# Mutations in a nanobody designed against a SURP motif domain-containing protein

Target, a SURP motif domain-containing protein from Bilateria (possibly a single domain of it): MPSIDVIQTPIEDGKLTTEEVPTTKPSIGIIYPPPEVRNIVDKTASFVARNGPEFENRIRQNEVNNPKFNFLQPTDAYHGYYQHKVEEFKQGRGTL

Starting nanobody (numbered sequentially along the chain, as is the target): QVQLVESGGGLVQPGGSLRLSCAASGSTDDIYLMGWYRQAPGKQRELVAHITAFDIIKYADSVKGRFTISRDNAKNTVYLQMNSLKPEDTAVYYCNEVRAEAVLRYGRYDGASGSWGQGTQVTVSS

Folding the sequences together gives this model.
């Protein structure tokens, strides 16, 4: 599983004003999937947000042997990202 | 609800090719899968191929390697490229869609609970 733990500091710029504050927040623990995985995760999240947790269970059952849906398992590295997207779509803020 | 319009059928010689199109309109955002079925005279309608919203594809054994299903999401259109056509491929080809809601309600997504097009005739003959 990839681990993303990167602290990014702003690059110094000789024209920076004094209102800049450095970010001190490390990676937040949501692991972003690569684009090909992200597409299926986002689409699934949109369907689940619209259709509810029973539909999620139907997908999980139908795709039990499909690694592209491993993110539906709580132990998968992208599960947190998936749950976040479901919530975004429920609130009407998701994009595909 | 969802309206489906097929096109691309016709008469072709054995070994020839055709490309079918199925354009979906109406309430298309919740379409879980689209697919092609066919019905020859005196036979039951049978699955040819389907593609889910997640690009998971299934083919009937009789068409594997000869037919290719694809989808253009921007146009809500599904295509069936039919190569190496044989006389036994002669049938009316129907487009079908199944919405996620139907999967929940009926537990199935093999076409019985979805919408159908009017069909397009494919005839493979000398």
């Amino acid at each position: 599983m990839p681990s993303i733990d990167v602290i990014q500091t702003p690059i110094e710029d000789g024209k920076l004003t004094t209102e800049e504050v450095p970010t001190t927040k490390p990676s937040i623990g949501i692991i972003y999937p690569p684009p090909e995985v992200r597409n299926i995760v986002d689409k699934t999240a949109s369907f689940v947000a619209r259709n509810g947790p029973e539909f999620e269970n139907r997908i999980r059952q139908n795709e039990v042997n499909n690694p592209k849906f491993n993110f539906l398992q709580p132990t998968d590295a992208y599960h947190g990202y998936y749950q976040h997207k479901v919530e975004e779509f429920k609130q009407g803020r998701g994009t595909l | 609800q969802v309206q489906l319009v097929e096109s691309g059928g016709g008469l072709v010689q054995p070994g020839g090719s055709l490309r079918l199109s199925c354009a979906a309109s109406g309430s298309t955002d919740d379409i879980y899968l689209m697919g092609w079925y066919r019905q020859a005279p005196g036979k039951q309608r049978e699955l040819v191929a389907h593609i889910t919203a997640f690009d998971i594809i299934k083919y009937a054994d009789s068409v594997k390697g000869r037919f290719t299903i694809s989808r253009d999401n921007a146009k809500n259109t599904v295509y069936l490229q039919m190569n190496s056509l044989k006389p036994e491929d002669t049938a009316v080809y129907y487009c079908n869609e199944v919405r996620a809601e139907a999967v929940l309600r009926y537990g199935r997504y093999d076409g019985a609970s979805g919408s159908w097009g009017q069909g397009t005739q494919v005839t493979v003959s000398s």

All structures and binding effects described here are predicted by computation, and none has been measured.

Variant 1. Leu104Trp, in CDR3, comes out level with the starting design in the prediction. The binder's Leu104 lies against Glu54 and Phe55 in a helical part of the target. Tryptophan keeps both contacts and extends to the target's Asn51, while the binder's Tyr32 picks up the target's Ile59. The position evidently has room for a large ring, but covering more of this partly polar surface seems to add little. The starting design remains the baseline.

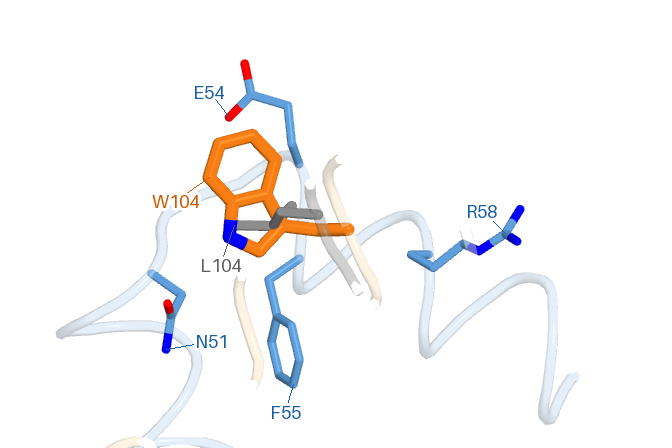
Leu104Trp beside target residues Asn51, Glu54, Phe55 and Arg58, with the old side chain in gray, the new one in orange and the target's residues in blue. In every panel, a dashed line is a polar contact in that particular model; a bond that most other predictions lack is treated as absent in the text.

Variant 2. For Asp30Gln, in CDR1, the calculation shows no preference over the baseline. The binder's Asp30 forms a salt bridge with the target's Arg50 and a hydrogen bond with its Asn51. Glutamine, which is longer and uncharged, retains the hydrogen bond and rests against the target's Phe47 and Arg50. The neighboring binder residue, Asp29, takes over the salt bridge, which may be why removing the charge has no apparent cost. Asp30 stays for now.

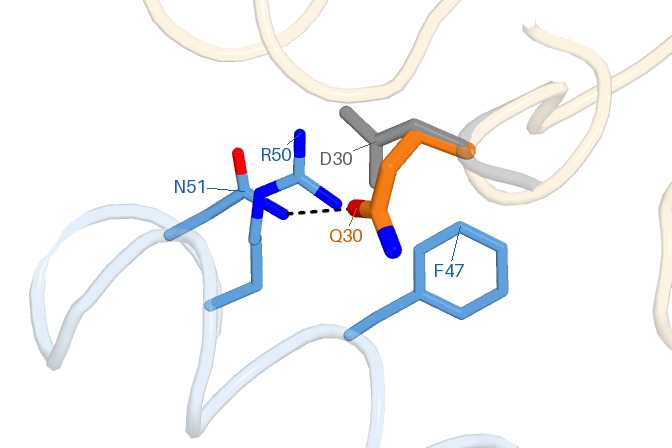
Asp30Gln with the target's Phe47, Arg50 and Asn51.

Variant 3. Ala53Ile, in CDR2, is disfavored by the calculation. The small side chain of the binder's Ala53 touches the target's Phe47. Isoleucine does so too, and its backbone gains a hydrogen bond to the target's Lys43. The surroundings shift, however: the binder's Phe54 loses contact with Phe47, its Tyr32 gains that contact, and its framework residue Arg71 comes near the similarly charged Lys43. A plausible reading is that the branched side chain crowds a site that alanine already fills well. The mutation is dropped.

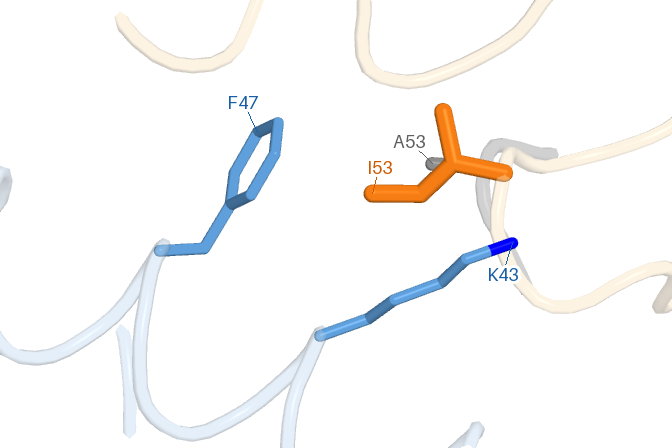
Ala53Ile with the target's Lys43 and Phe47.

Variant 4. With Tyr32Phe, in CDR1, the design comes out ahead in the prediction. The binder's Tyr32 packs against the target's Phe55, whereas phenylalanine meets both Phe55 and Phe47. In CDR2, the binder's Phe54 gains the target's Ile59 and its Asp55 forms a salt bridge with the target's Lys43, although Arg71 again sits close to that lysine. The mutation removes only a hydroxyl group, which is costly to bury without a hydrogen-bonding partner. The purely nonpolar ring probably settles more easily against the target's aromatic residues. This variant becomes the baseline.

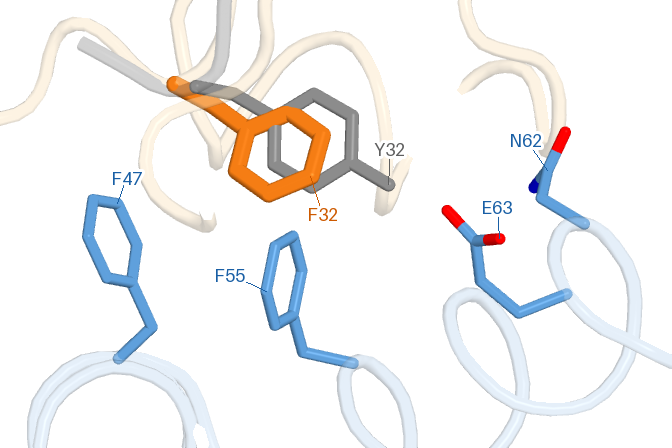
Tyr32Phe with the target's Phe47, Phe55, Asn62 and Glu63.

Variant 5. The calculation favors Leu104Ile, in CDR3, over the baseline carrying Phe32. The contacts of the mutated residue do not change: leucine and isoleucine each lie against the target's Glu54 and Phe55 and make a backbone hydrogen bond to its Arg58. The difference appears elsewhere, as the binder's Phe32 and Tyr109 both come to rest on the target's Ile59. Isoleucine branches closer to the backbone and may seat the loop a little differently. Given that tryptophan brought no gain, shape seems to matter more than size here. Ile104 is carried forward.

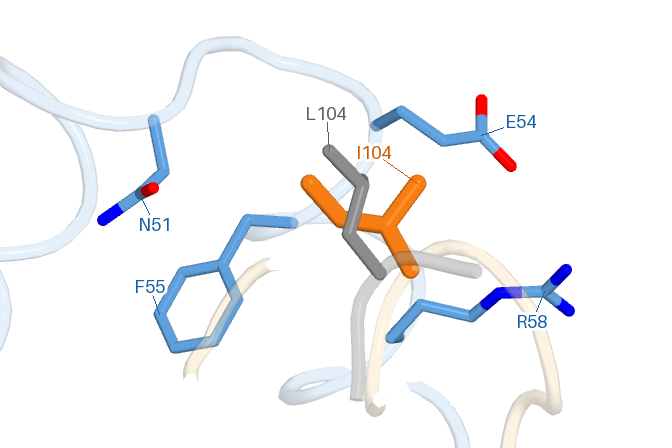
Leu104Ile with the target's Asn51, Glu54, Phe55 and Arg58.

Variant 6. Phe54Leu, in CDR2, leaves the prediction essentially unchanged. The binder's Phe54 reaches broadly across the target, touching Ile40, Lys43, Thr44, Phe47 and Ile59 in the helices and Phe69 in a loop. The smaller leucine gives up Ile40 and Phe47 but holds the rest, and the binder's Ile56 gains contact with the target's Glu63. This largely hydrophobic site thus appears to accept an aliphatic side chain about as readily as a ring. The baseline keeps Phe54.

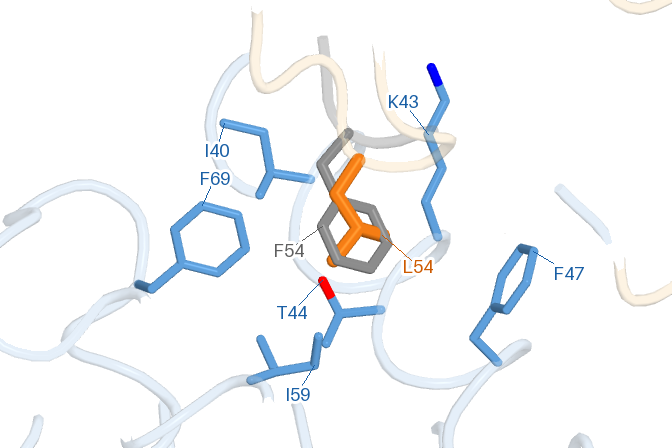
Phe54Leu with the target's Ile40, Lys43, Thr44, Phe47, Ile59 and Phe69.

Variant 7. Arg108Lys, in CDR3, is neither favored nor disfavored by the calculation. The binder's Arg108 only grazes the target's Asn62, and the same is true of lysine. Elsewhere, the hydrogen bond from the binder's Asp30 to the target's Asn51, absent from the current baseline, reappears. A neutral result is understandable for an exchange of one long, positive side chain for another at the margin of the interface. The mutation is not retained.

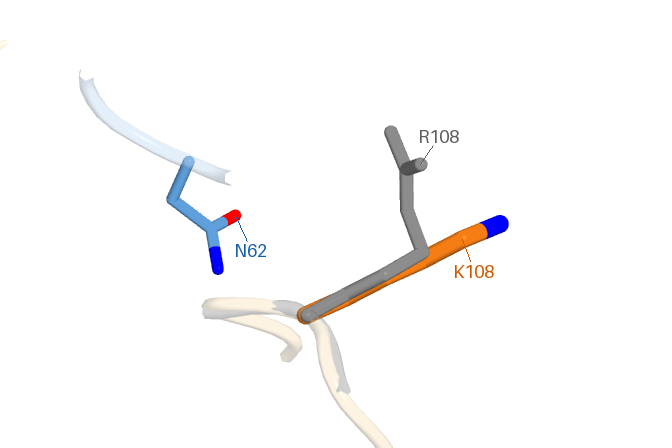
Arg108Lys with the target's Asn62.

Variant 8. Gly107Ala, in CDR3, comes out behind in the prediction. The backbone of the binder's Gly107 makes a hydrogen bond to the target's Asn62. Alanine loses this bond and packs against the target's Arg58 instead, and the return of the bond between the binder's Asp30 and the target's Asn51 does not make up the difference. Glycine allows close approaches and backbone angles that are difficult for other residues, so even a methyl group may disturb how the loop meets the target. Gly107 stays.

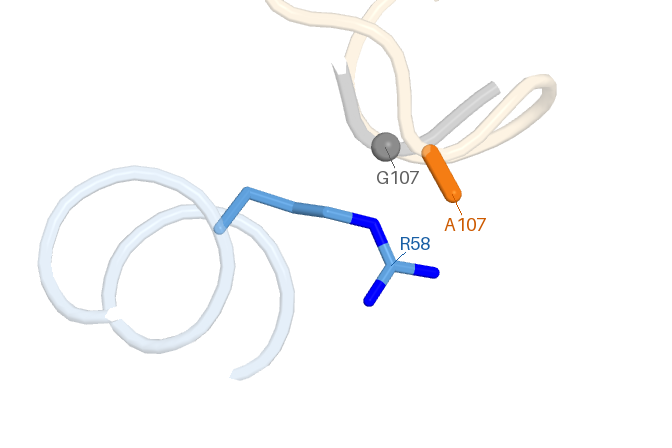
Gly107Ala with the target's Arg58.

Variant 9. The prediction for Phe54Ile, in CDR2, is about the same as for the baseline. Like leucine, isoleucine keeps the target's Lys43, Thr44, Ile59 and Phe69 and loses the contacts that phenylalanine makes with Ile40 and Phe47. The binder's Ile56 again reaches the target's Glu63, and its Arg71 is no longer close to Lys43. Relieving that like-charge approach yields no net gain. The site seems tolerant of differently shaped hydrophobic side chains, and the baseline is unchanged.

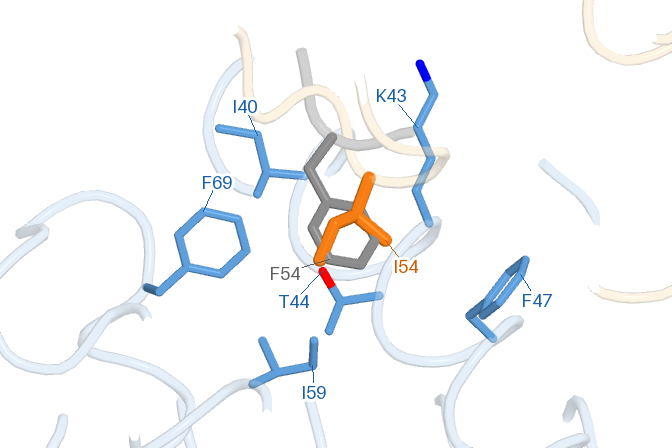
Phe54Ile with the target's Ile40, Lys43, Thr44, Phe47, Ile59 and Phe69.

Variant 10. Gly107Asn, in CDR3, is disfavored relative to the baseline. Asparagine hydrogen-bonds to the target's Asn62, as the glycine backbone does, and also lies against the target's Arg58. Loss of the Asn62 bond therefore cannot explain both results at this position. What alanine and asparagine share is a side chain that meets Arg58, which suggests that the loop needs either the small size or the backbone freedom of glycine. The baseline retains Gly107.

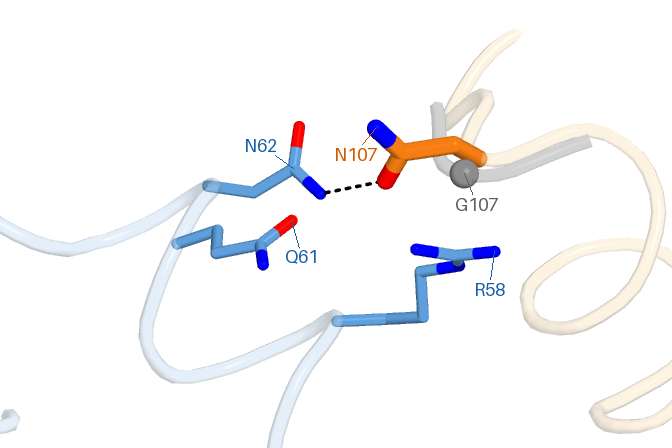
Gly107Asn with the target's Arg58, Gln61 and Asn62.

Variant 11. Asp30Asn, in CDR1, comes out ahead of the baseline in the prediction. The binder's Asp30 lies against the target's Arg50 and forms a salt bridge with it. Asparagine gives up those contacts and hydrogen-bonds to the target's Asn51. Exposed salt bridges often contribute little, and a neutral amide is easier to withdraw from water than a carboxylate. Neutrality cannot be the whole explanation, because glutamine also bonded to Asn51 without a gain, albeit in the starting design. The shorter amide may simply fit better. Asn30 joins the baseline.

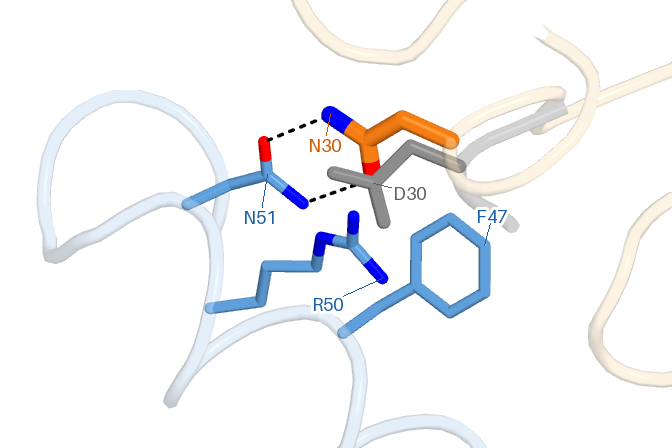
Asp30Asn with the target's Phe47, Arg50 and Asn51.

Variant 12. Arg108Thr + Ser113Tyr, both in CDR3, are together favored by the calculation. Threonine at binder position 108 skims the target's Asn62 as lightly as arginine does, and neither serine nor tyrosine at position 113 makes a lasting contact with the target. The contact gained is between the binder's Tyr109 and the target's Glu63. An indirect effect on the shape of the loop is possible, but the mutated residues' own contacts do not explain the result, and neither mutation can be credited alone. Both are carried forward.

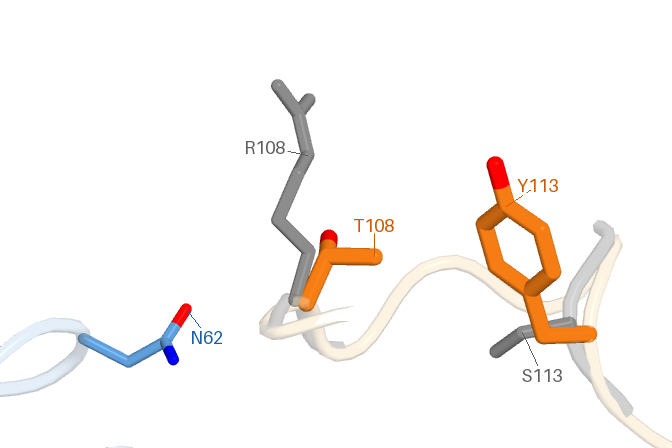
Arg108Thr + Ser113Tyr with the target's Asn62.

Variant 13. With Ile31Gly, in CDR1, the design falls behind in the prediction. The binder's Ile31 has only a glancing contact with the target's Phe47, as does the glycine that replaces it. The binder's Tyr109 loses its contact with the target's Glu63. The local contacts offer little explanation, although removing a bulky side chain could loosen the loop that presents Asn30 and Phe32. Ile31 is kept.

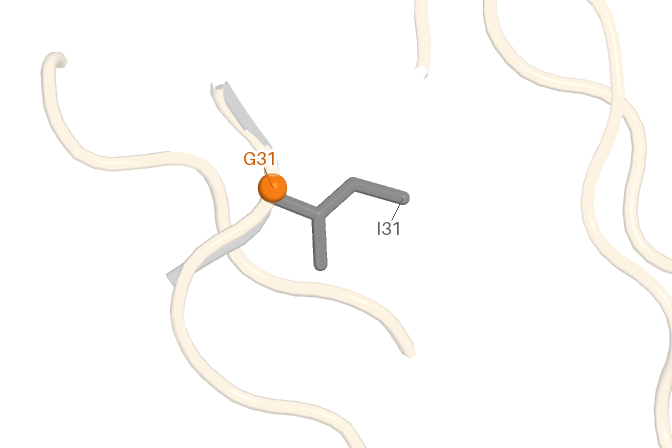
Ile31Gly, with no target residue near enough to be drawn.

Variant 14. Phe54Glu, in CDR2, is strongly disfavored by the calculation. In the current baseline, the binder's Phe54 is surrounded by the target's Lys43, Thr44, Phe47, Phe55, Ile59 and Phe69. With glutamate, the complex cannot be modelled reliably, so no new contacts can be assigned. Since leucine and isoleucine are tolerated, the likely cause is the cost of placing a charge among nonpolar side chains, which the nearby Lys43 apparently cannot offset. The mutation is discarded.

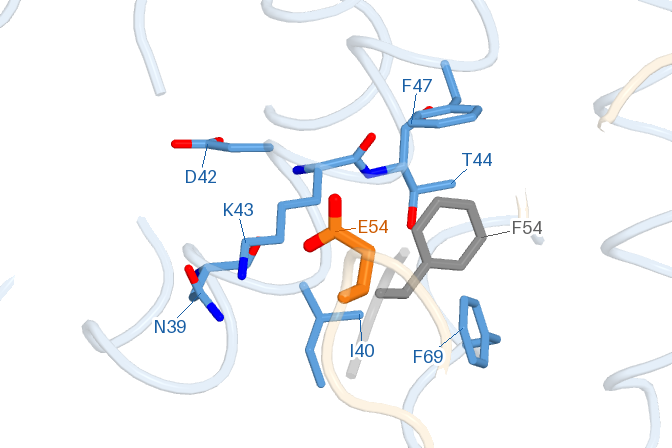
Phe54Glu, laid onto the baseline's pose, with the target's Asn39, Ile40, Asp42, Lys43, Thr44, Phe47 and Phe69.

Variant 15. Arg105Lys, in CDR3, makes no appreciable difference to the prediction. Arginine and lysine at this binder position each make only marginal contact with the target's Arg58. The positive charge is preserved and the side chain contributes little to the interface, which probably accounts for the neutral result. The baseline keeps Arg105.

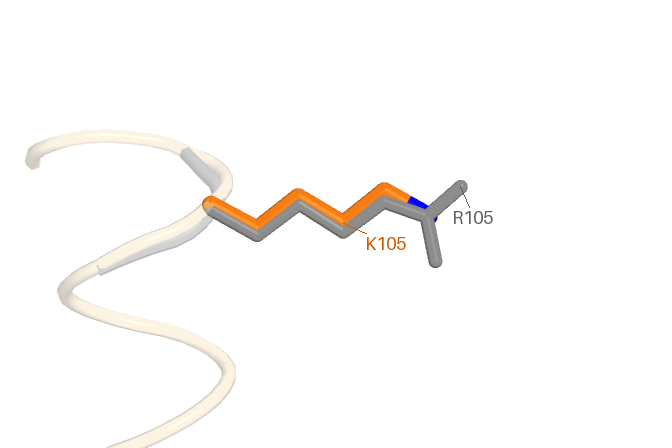
Arg105Lys, with no target residue near enough to be drawn.

Variant 16. Phe54Leu, now made in the baseline from variant 12, comes out even in the prediction. Leucine holds the target's Lys43, Thr44 and Phe69 but lacks the contacts that phenylalanine makes with Phe47, Phe55 and Ile59. The target's Glu63 gains contact with the binder's Ile56 and loses it with Tyr109. As in variant 6, a smaller hydrophobic residue appears sufficient without offering an advantage. Phe54 is retained.

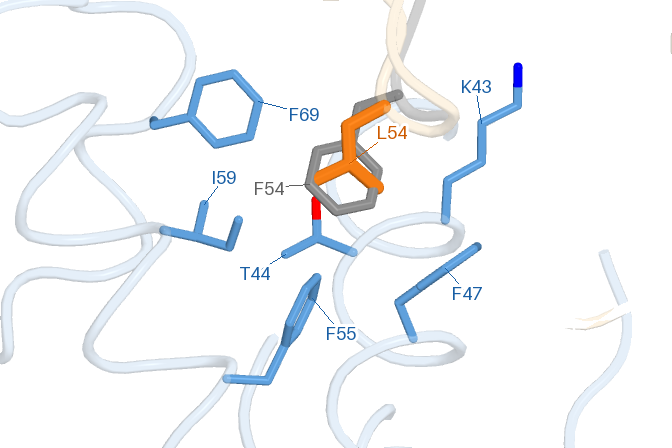
Phe54Leu with the target's Lys43, Thr44, Phe47, Phe55, Ile59 and Phe69.

The best design overall is variant 12, which differs from the start by Asp30Asn + Tyr32Phe + Leu104Ile + Arg108Thr + Ser113Tyr. It comes out far ahead of the starting design in the prediction, and its interface is modelled with confidence.

Final nanobody: QVQLVESGGGLVQPGGSLRLSCAASGSTDNIFLMGWYRQAPGKQRELVAHITAFDIIKYADSVKGRFTISRDNAKNTVYLQMNSLKPEDTAVYYCNEVRAEAVIRYGTYDGAYGSWGQGTQVTVSS

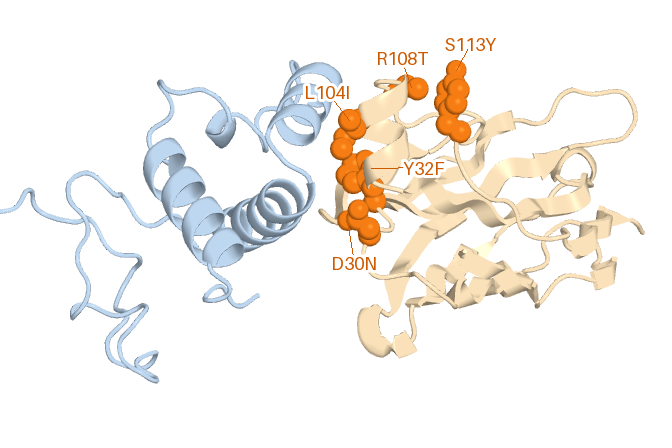
The whole final complex, with the target in pale blue, the binder in pale orange and the side chains that differ from the start as orange spheres.

Against this target, the predictions favor nonpolar cover for the surface formed by its Phe47, Phe55, Ile59 and Phe69. On the binder, position 54 needs a hydrophobic side chain, with phenylalanine, leucine and isoleucine about equivalent. Phenylalanine is preferred to tyrosine at 32, and isoleucine to leucine at 104. The binder's Ala53, Ile56, Ala100, Val103 and Tyr109 complete the modelled packing, though only Ala53 among them was varied.

Around that surface, the predictions favor a short, neutral amide at binder position 30, which in the final model hydrogen-bonds to the target's Arg50 and Asn51. They also favor glycine at 107, whose backbone bonds to the target's Asn62, and the pairing of Thr108 with Tyr113. The binder's Asp55 pairs with the target's Lys43 and its Tyr109 hydrogen-bonds to Glu63, but the value of these links was not tested separately.

The changes to avoid, according to the predictions, are a negative charge at binder position 54 above all, followed by added bulk at 53, a side chain at 107 and glycine at 31. Exchanging arginine for lysine at the peripheral positions 105 and 108 is predicted to change little.